A nanobody against an ATP-binding protein from Winkia

The starting design is a nanobody that meets its target, an ATP-binding protein from Winkia, mainly through its CDR3 loop. Everything said here about structures and binding is computed, and none of it is measured.

Target sequence (possibly one domain of the protein): MKIKIGLRENSRELIVKTDLDAQALAQEISAAAKEARALVFEAEKQDTVILPATGIAYVQVVTEEPRKVGFGL

Starting design: QVQLQESGGGLVQAGGSLRLSCATSTHISNLDSMAWFRQAPGKEREFVAVLRWKTGITDYANSVKNRFTISRDNAKNTVYLQMNSLKPEDTAVYYCAADNRSVMLVLAKYYDNWGQGTQVTVSS

Computed backbone of the complex, before any changes:
């Protein structure tokens, strides 16, 4: 699953891959935020992401990526 | 299949220390996280500590921060929980859990592999 993470007080989004489904991710985010813990993502072929759960503004589950085209006809 | 075996539980006075061990029966390469949970009578199983095996990243429940330390011994495929400054409210059955997902998990229901538990009793 590919997700976009919006950060509080920062316009930059993080793009992260995870093997959690959306429900598990939502519950783990809620649990981590409640105790001010970090989320840690260690998916293969991606950099490790360590993210304070209280710094998350939103998470968007990506359902489709645009095709790469040289010219958007 | 991962088999987990806890040891080191017992009776201790408040202010005392214990070290719990969790030995695994499988290769470390099949595990991504090792965690400790605990369950007091009449309560749900609660998160205590987690260790990411690859990076060594750890985290703790706020109730045990600065008193408990999770650590590992790669040569023995063993995870430890050093418990210092024990309080009566730490009395519980302590469970070792393991998972192979790419995300550090703190909710018990997302862990697939569990030990049978070891009792820790802290007297006042």
């Amino acid at each position: 699953m590919k997700i976009k993470i919006g950060l509080r007080e920062n316009s930059r989004e993080l793009i992260v891959k995870t093997d959690l489904d959306a429900q598990a991710l939502a519950q783990e985010i809620s649990a981590a935020a409640k105790e001010a813990r970090a989320l840690v993502f260690e998916a293969e072929k991606q950099d490790t992401v360590i993210l304070p759960a209280t710094g998350i503004a939103y998470v968007q589950v990506v359902t489709e990526e645009p095709r790469k085209v040289g010219f958007g006809l | 299949q991962v088999q987990l075996q806890e040891s080191g539980g017992g009776l201790v006075q408040a202010g005392g220390s214990l070290r719990l061990s969790c030995a695994t029966s499988t290769h470390i390469s099949n595990l991504d996280s090792m965690a400790w949970f605990r369950q007091a009578p009449g309560k749900e199983r609660e998160f205590v500590a987690v260790l990411r095996w690859k990076t060594g990243i750890t985290d703790y429940a706020n109730s045990v921060k600065n008193r408990f330390t999770i650590s590992r011994d790669n040569a023995k495929n063993t995870v430890y929980l050093q418990m210092n400054s024990l309080k009566p409210e730490d009395t519980a059955v302590y469970y070792c859990a393991a998972d192979n997902r790419s995300v550090m998990l703190v909710l018990a229901k997302y862990y697939d592999n569990w030990g049978q538990g070891t009792q820790v009793t802290v007297s006042s």

Numbering runs sequentially along each chain, without an antibody scheme. Binder residues 102 to 104 pair backbone to backbone with the target strand carrying Val40 and Glu42, while residues 105 to 110 lie along the target helix carrying Ala24, Gln27, Glu28 and Ala31. CDR2 also touches the strand, and the framework reaches target Glu35 and Arg37. Each trial changes the parent, meaning the best design so far.

Trial 1. What happens when Arg52Leu in CDR2 is combined with Leu105Ser in CDR3?

Prediction: The pair is computed to be strongly unfavorable. In the parent, binder Arg52 forms a salt bridge with target Glu42, and binder Leu105 rests against target Leu20 and Glu28. The variant cannot be placed reliably. It gives up both a positive charge and a hydrophobic side chain, and either loss could be responsible.

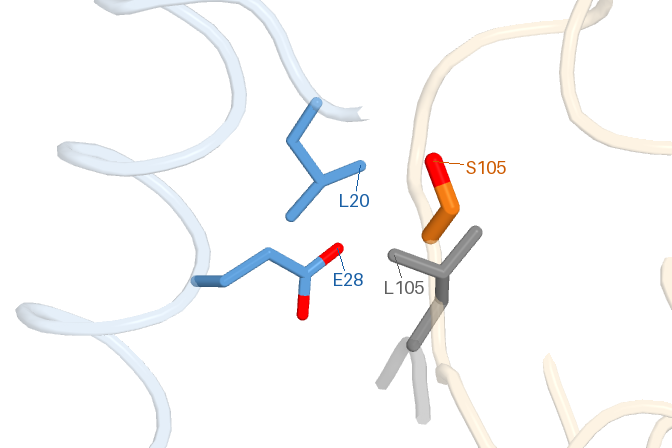
Leu105Ser beside target Leu20 and Glu28, with the old side chain gray, the new one orange and target residues blue. Dashes in these pictures mark polar contacts in a single prediction; the discussion ignores those that don't recur across predictions.

Trial 2. How does Tyr110His in CDR3 fare?

Prediction: It comes out ahead and becomes the parent. Tyrosine lies against target Ala24, Gln27 and Glu28 and hydrogen-bonds to Gln27. Histidine keeps all of this and also bonds to Glu28, so a compact ring with polar nitrogens seems to suit this helix face. Elsewhere, binder Arg101 gains contact with target Leu20, and binder Asn62 loses its bond to the backbone of target Glu35.

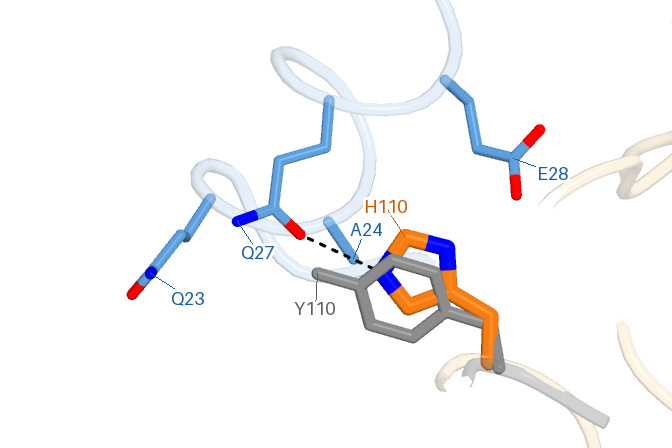
Tyr110His with target Ala24, Gln27 and Glu28.

Trial 3. What does Leu107Phe do in CDR3?

Prediction: The variant is far less likely to bind, by the model. Leucine fits against target Gln27, Glu28 and Ala31, with its backbone hydrogen-bonded to Glu28. With phenylalanine, no dependable arrangement emerges. Both are hydrophobic, so the likely difficulty is fitting a broad, rigid ring against the helix.

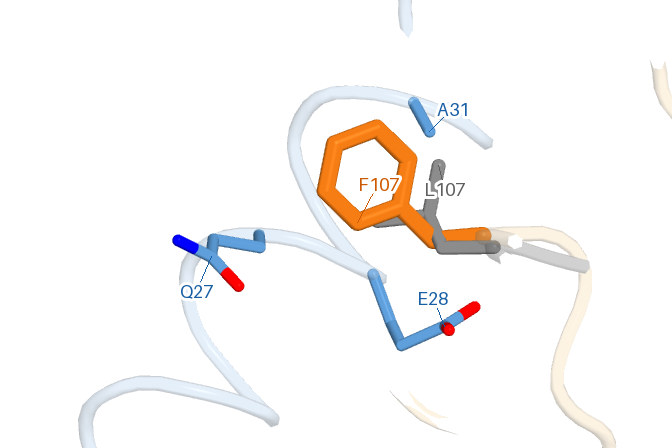
Leu107Phe with target Gln27, Glu28 and Ala31.

Trial 4. What is the effect of Ile57Lys in CDR2?

Prediction: Computed affinity falls steeply. Isoleucine covers target Val40 and Ile50, a hydrophobic patch on the strands, whereas the lysine variant has no convincing fit. A charged group is probably costly to bury there, even with target Glu42 nearby.

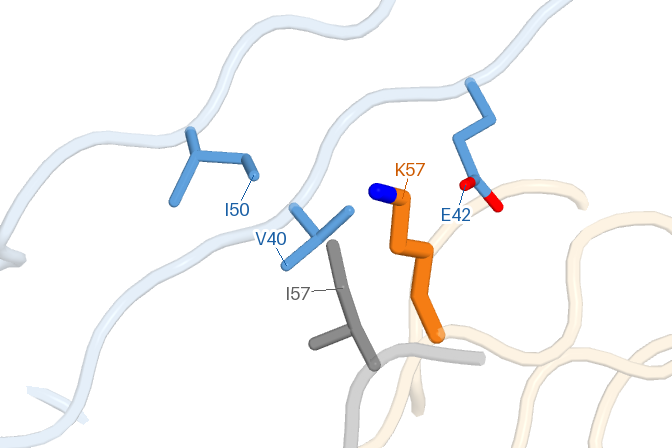
Ile57Lys with target Val40, Glu42 and Ile50.

Trial 5. How does His110Phe compare with the parent?

Prediction: It comes out behind. Phenylalanine still touches target Ala24, Gln27 and Glu28, but cannot make histidine's hydrogen bonds to Gln27 and Glu28. Binder Asn62 regains its bond to the target Glu35 backbone, yet this does not make up the difference. The ring's polar atoms appear to matter.

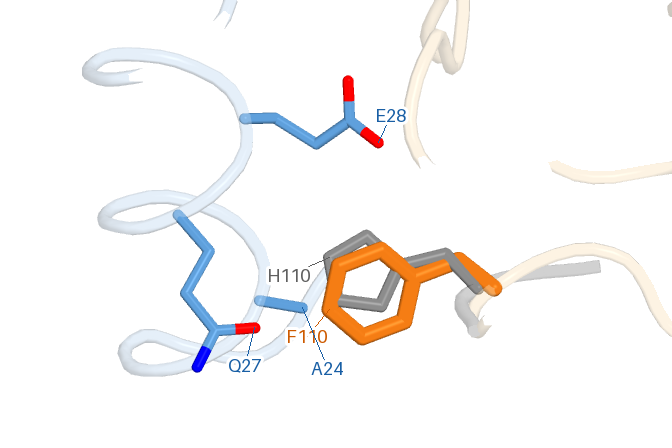
His110Phe with target Ala24, Gln27 and Glu28.

Trial 6. What about His110Val?

Prediction: This change is predicted to diminish binding greatly. Histidine's contacts with target Ala24, Gln27 and Glu28 give way to an uncertain complex. Valine lacks hydrogen-bonding groups, as phenylalanine does, but it is also short. Its larger setback suggests that a ring's reach and surface count too.

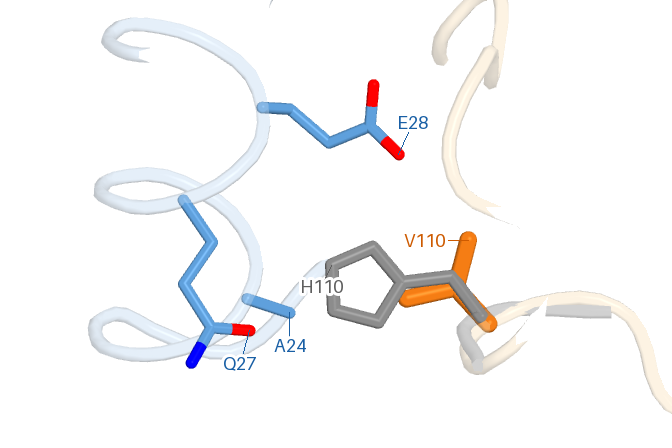
His110Val with target Ala24, Gln27 and Glu28.

Trial 7. What follows from Leu105Thr?

Prediction: The variant falls far behind. Leucine sits against target Leu20 and Glu28, and with threonine the model finds no trustworthy placement. A shorter, polar side chain probably leaves Leu20 poorly covered. The serine in trial 1 may have had the same problem, although Arg52Leu accompanied it.

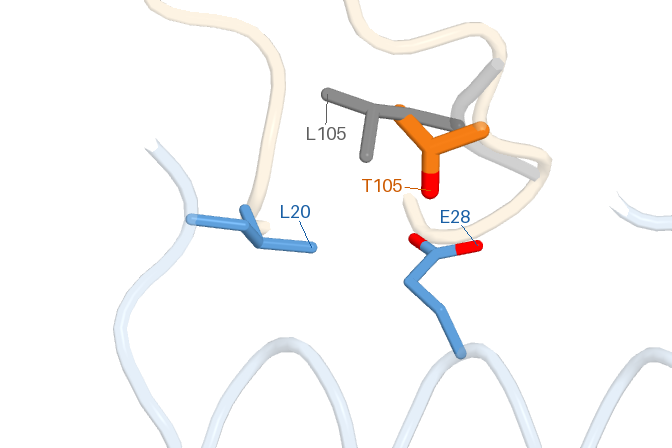
Leu105Thr overlaid on the parent complex, with target Leu20 and Glu28.

Trial 8. How does Ser102Pro in CDR3 turn out?

Prediction: It is computed to be very unfavorable. Serine hydrogen-bonds to target Asp19 through both side chain and backbone. Proline keeps the backbone pairing with target Glu42 and touches Thr18, Asp19 and Ala43, but loses the bonds to Asp19. It has neither a hydroxyl nor a backbone NH, and its added surface contact seems a poor substitute.

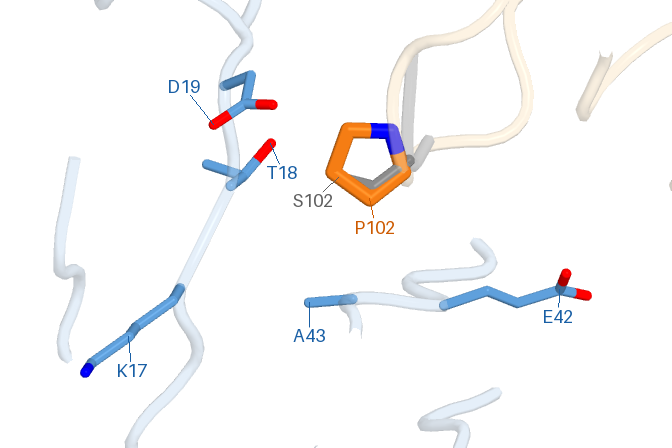
Ser102Pro with target Thr18, Asp19, Glu42 and Ala43.

Trial 9. What do Val106Thr and Lys109Ile do together in CDR3?

Prediction: Modelled affinity rises, and both changes enter the parent. Binder Val106 offers only a backbone hydrogen bond to target Glu28. Threonine, similar in shape, keeps that bond, uses its hydroxyl to bond with Glu28 and target Arg37, and leans on Arg37. Binder Lys109 touches and hydrogen-bonds to target Gln27, which isoleucine only grazes. Binder Asn62 also rearranges its contacts with target Glu35. The new threonine bonds are a plausible source of the gain, but neither change is tested alone.

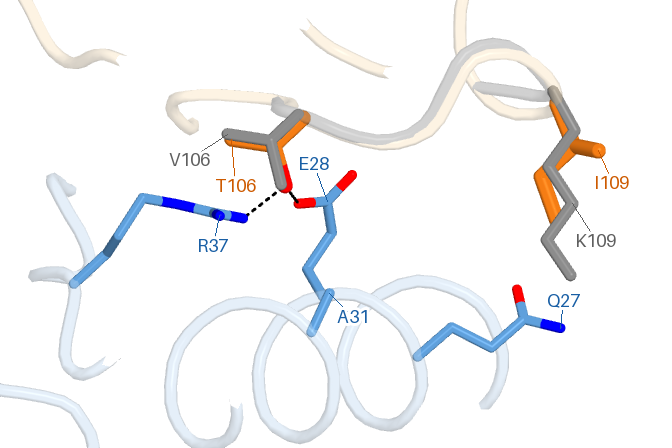
Val106Thr and Lys109Ile with target Gln27, Glu28, Ala31 and Arg37.

Trial 10. What is the result of Leu107Pro?

Prediction: Binding becomes much less likely, by the model. Leucine's fit against target Gln27, Glu28 and Ala31 is replaced by no well-defined interface. Proline cannot donate a backbone hydrogen bond to Glu28, and it may also bend the loop away from the helix.

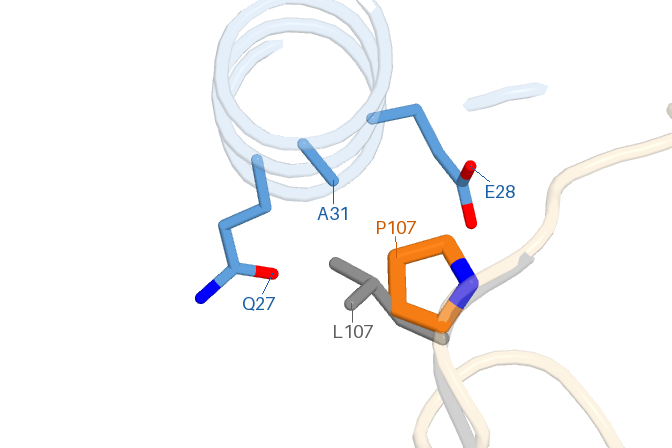
Leu107Pro overlaid on the parent complex, with target Gln27, Glu28 and Ala31.

Trial 11. How do Arg101Tyr and Leu107Ile fare as a CDR3 pair?

Prediction: They come out behind the parent. Like arginine, tyrosine touches target Asp19 and Leu20, and isoleucine keeps leucine's contacts with the helix. Binder Ser102 even gains hydrogen bonds to target Thr18 and the Asp19 backbone. The contacts do not explain the decline. Losing a positive charge near an acidic loop, or altering the branching at 107, could each contribute.

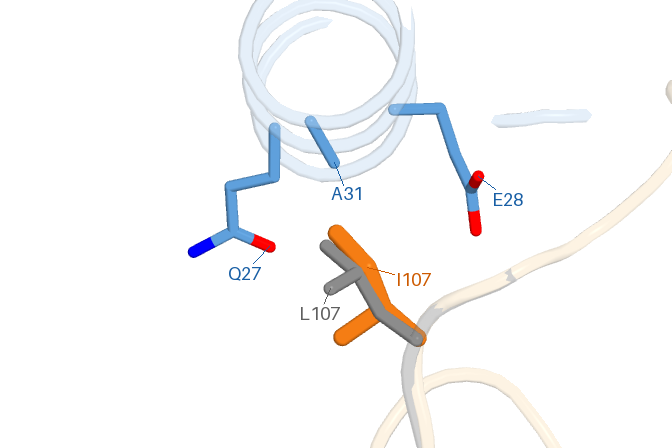
Leu107Ile with target Gln27, Glu28 and Ala31.

Trial 12. What does Ser102Asp do?

Prediction: It is predicted to boost binding and is carried forward. Aspartate keeps serine's backbone bonds to target Asp19 and Glu42 and its contact with Ala43. It gives up the bond to the Asp19 side chain, but bonds to target Thr18 and the Asp19 backbone and nestles against both residues. This grip seems to outweigh having a like charge close to Asp19. Similar bonds appear in trial 11 without a net gain, so they may not be the whole explanation.

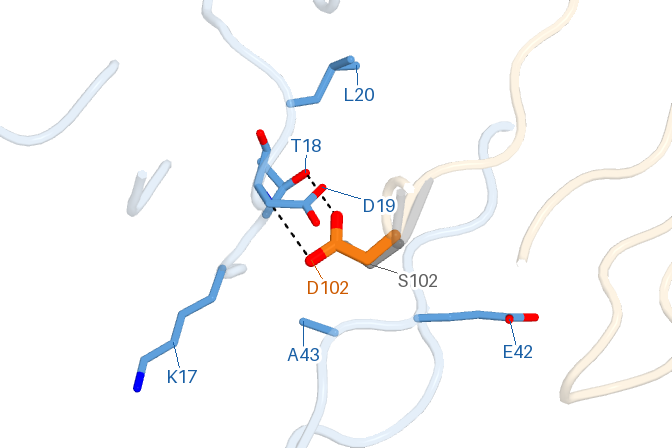
Ser102Asp with target Thr18, Asp19, Glu42 and Ala43.

Trial 13. What happens with Thr55Gln in CDR2 plus His110Glu?

Prediction: Expected affinity drops sharply. In the parent, binder Thr55 touches and hydrogen-bonds to target Glu42, while binder His110 bonds to target Gln27 and Glu28. The variant's position is left unresolved. Glutamate removes the ring and could be repelled by Glu28, but the longer glutamine at 55 may share the blame.

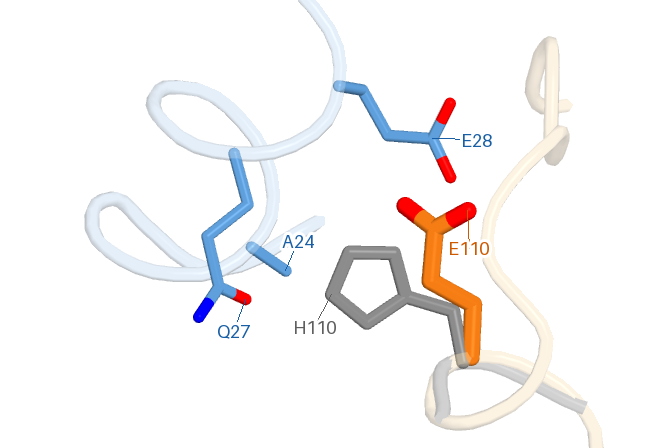
His110Glu overlaid on the parent complex, with target Ala24, Gln27 and Glu28.

Trial 14. How does Val103Pro in CDR3 compare?

Prediction: It is computed to be highly unfavorable. Valine sits against target Leu20 and Phe41, between binder residues that pair with the target strand. The proline variant yields no credible complex. Its ring may distort this extended stretch, disturbing the hydrophobic fit and the pairing together.

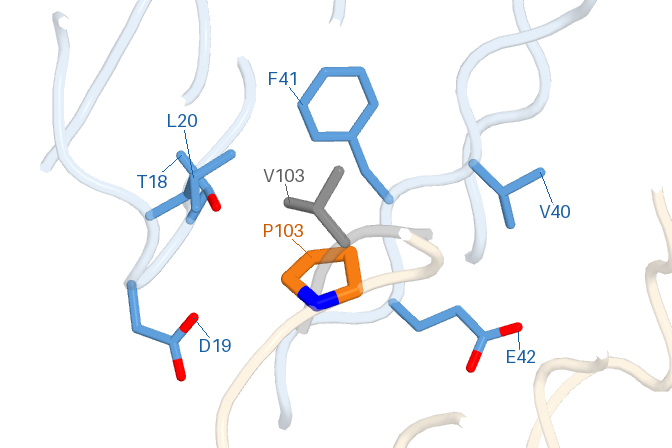
Val103Pro overlaid on the parent complex, with target Leu20, Val40, Phe41 and Glu42.

Trial 15. What is the effect of Thr55Ala?

Prediction: Modelled binding is essentially unchanged, and the parent keeps threonine. Threonine's side chain touches and hydrogen-bonds to target Glu42, whereas alanine bonds to Glu42 through its backbone. The hydroxyl therefore looks dispensable, though this does not show that a larger residue would fit.

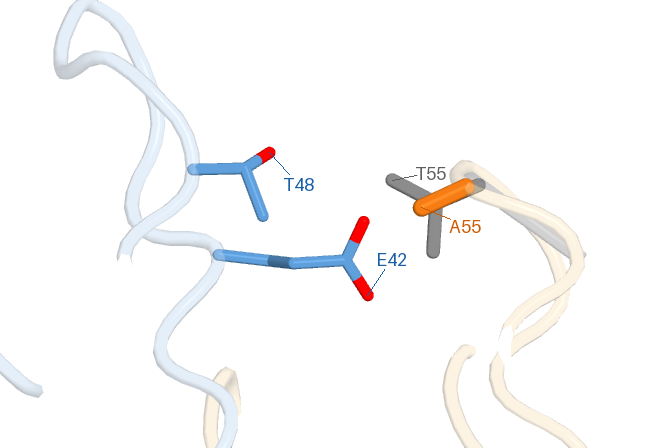
Thr55Ala with target Glu42 and Thr48.

Trial 16. What follows from Thr106Asn?

Prediction: The variant comes out far behind. Threonine links target Glu28 and Arg37, but asparagine holds no consistent contact with the target. The binder shifts, and its Asn62 and Arg101 no longer rest against target Glu35 and Asp19, respectively. Polarity alone seems insufficient, and the compact, branched shape shared by valine and threonine may matter.

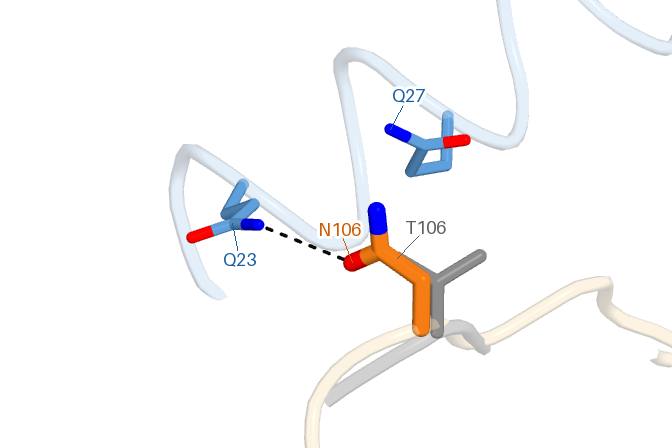
Thr106Asn with the parent overlaid, showing target Gln23 and Gln27.

The best design is the one from trial 12, carrying Ser102Asp, Val106Thr, Lys109Ile and Tyr110His. It comes out far ahead of the start in the prediction, with a confidently modelled interface that also includes a salt bridge from binder Arg101 to target Asp21.

Final design: QVQLQESGGGLVQAGGSLRLSCATSTHISNLDSMAWFRQAPGKEREFVAVLRWKTGITDYANSVKNRFTISRDNAKNTVYLQMNSLKPEDTAVYYCAADNRDVMLTLAIHYDNWGQGTQVTVSS

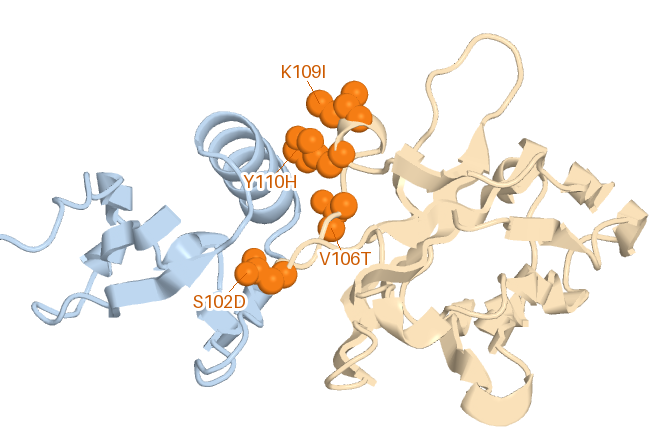
The whole final complex, with the target pale blue, the binder pale orange and the side chains that differ from the start as orange spheres.

For this target, the predictions favor a CDR3 that pairs with the strand and combines hydrophobic contacts with well-placed hydrogen bonds. The preferred hydrophobic residues are binder Val103 and Leu105 over target Leu20, Leu107 against the helix, and Ile57 of CDR2 over target Val40 and Ile50. For polar contacts, they favor aspartate at binder position 102 beside target Thr18 and Asp19, and histidine at 110 facing target Gln27 and Glu28. Threonine at 106 also looks suitable, bridging target Glu28 and Arg37, although its gain comes together with Ile109. Binder Arg52 and Arg101 face acidic residues and seem worth keeping, but neither is tested alone. Position 55 tolerates alanine.

The predictions weigh against proline at binder positions 102, 103 and 107, lysine at 57, small polar residues at 105, asparagine at 106, a bulky ring at 107, and nonpolar side chains at 110, especially short ones.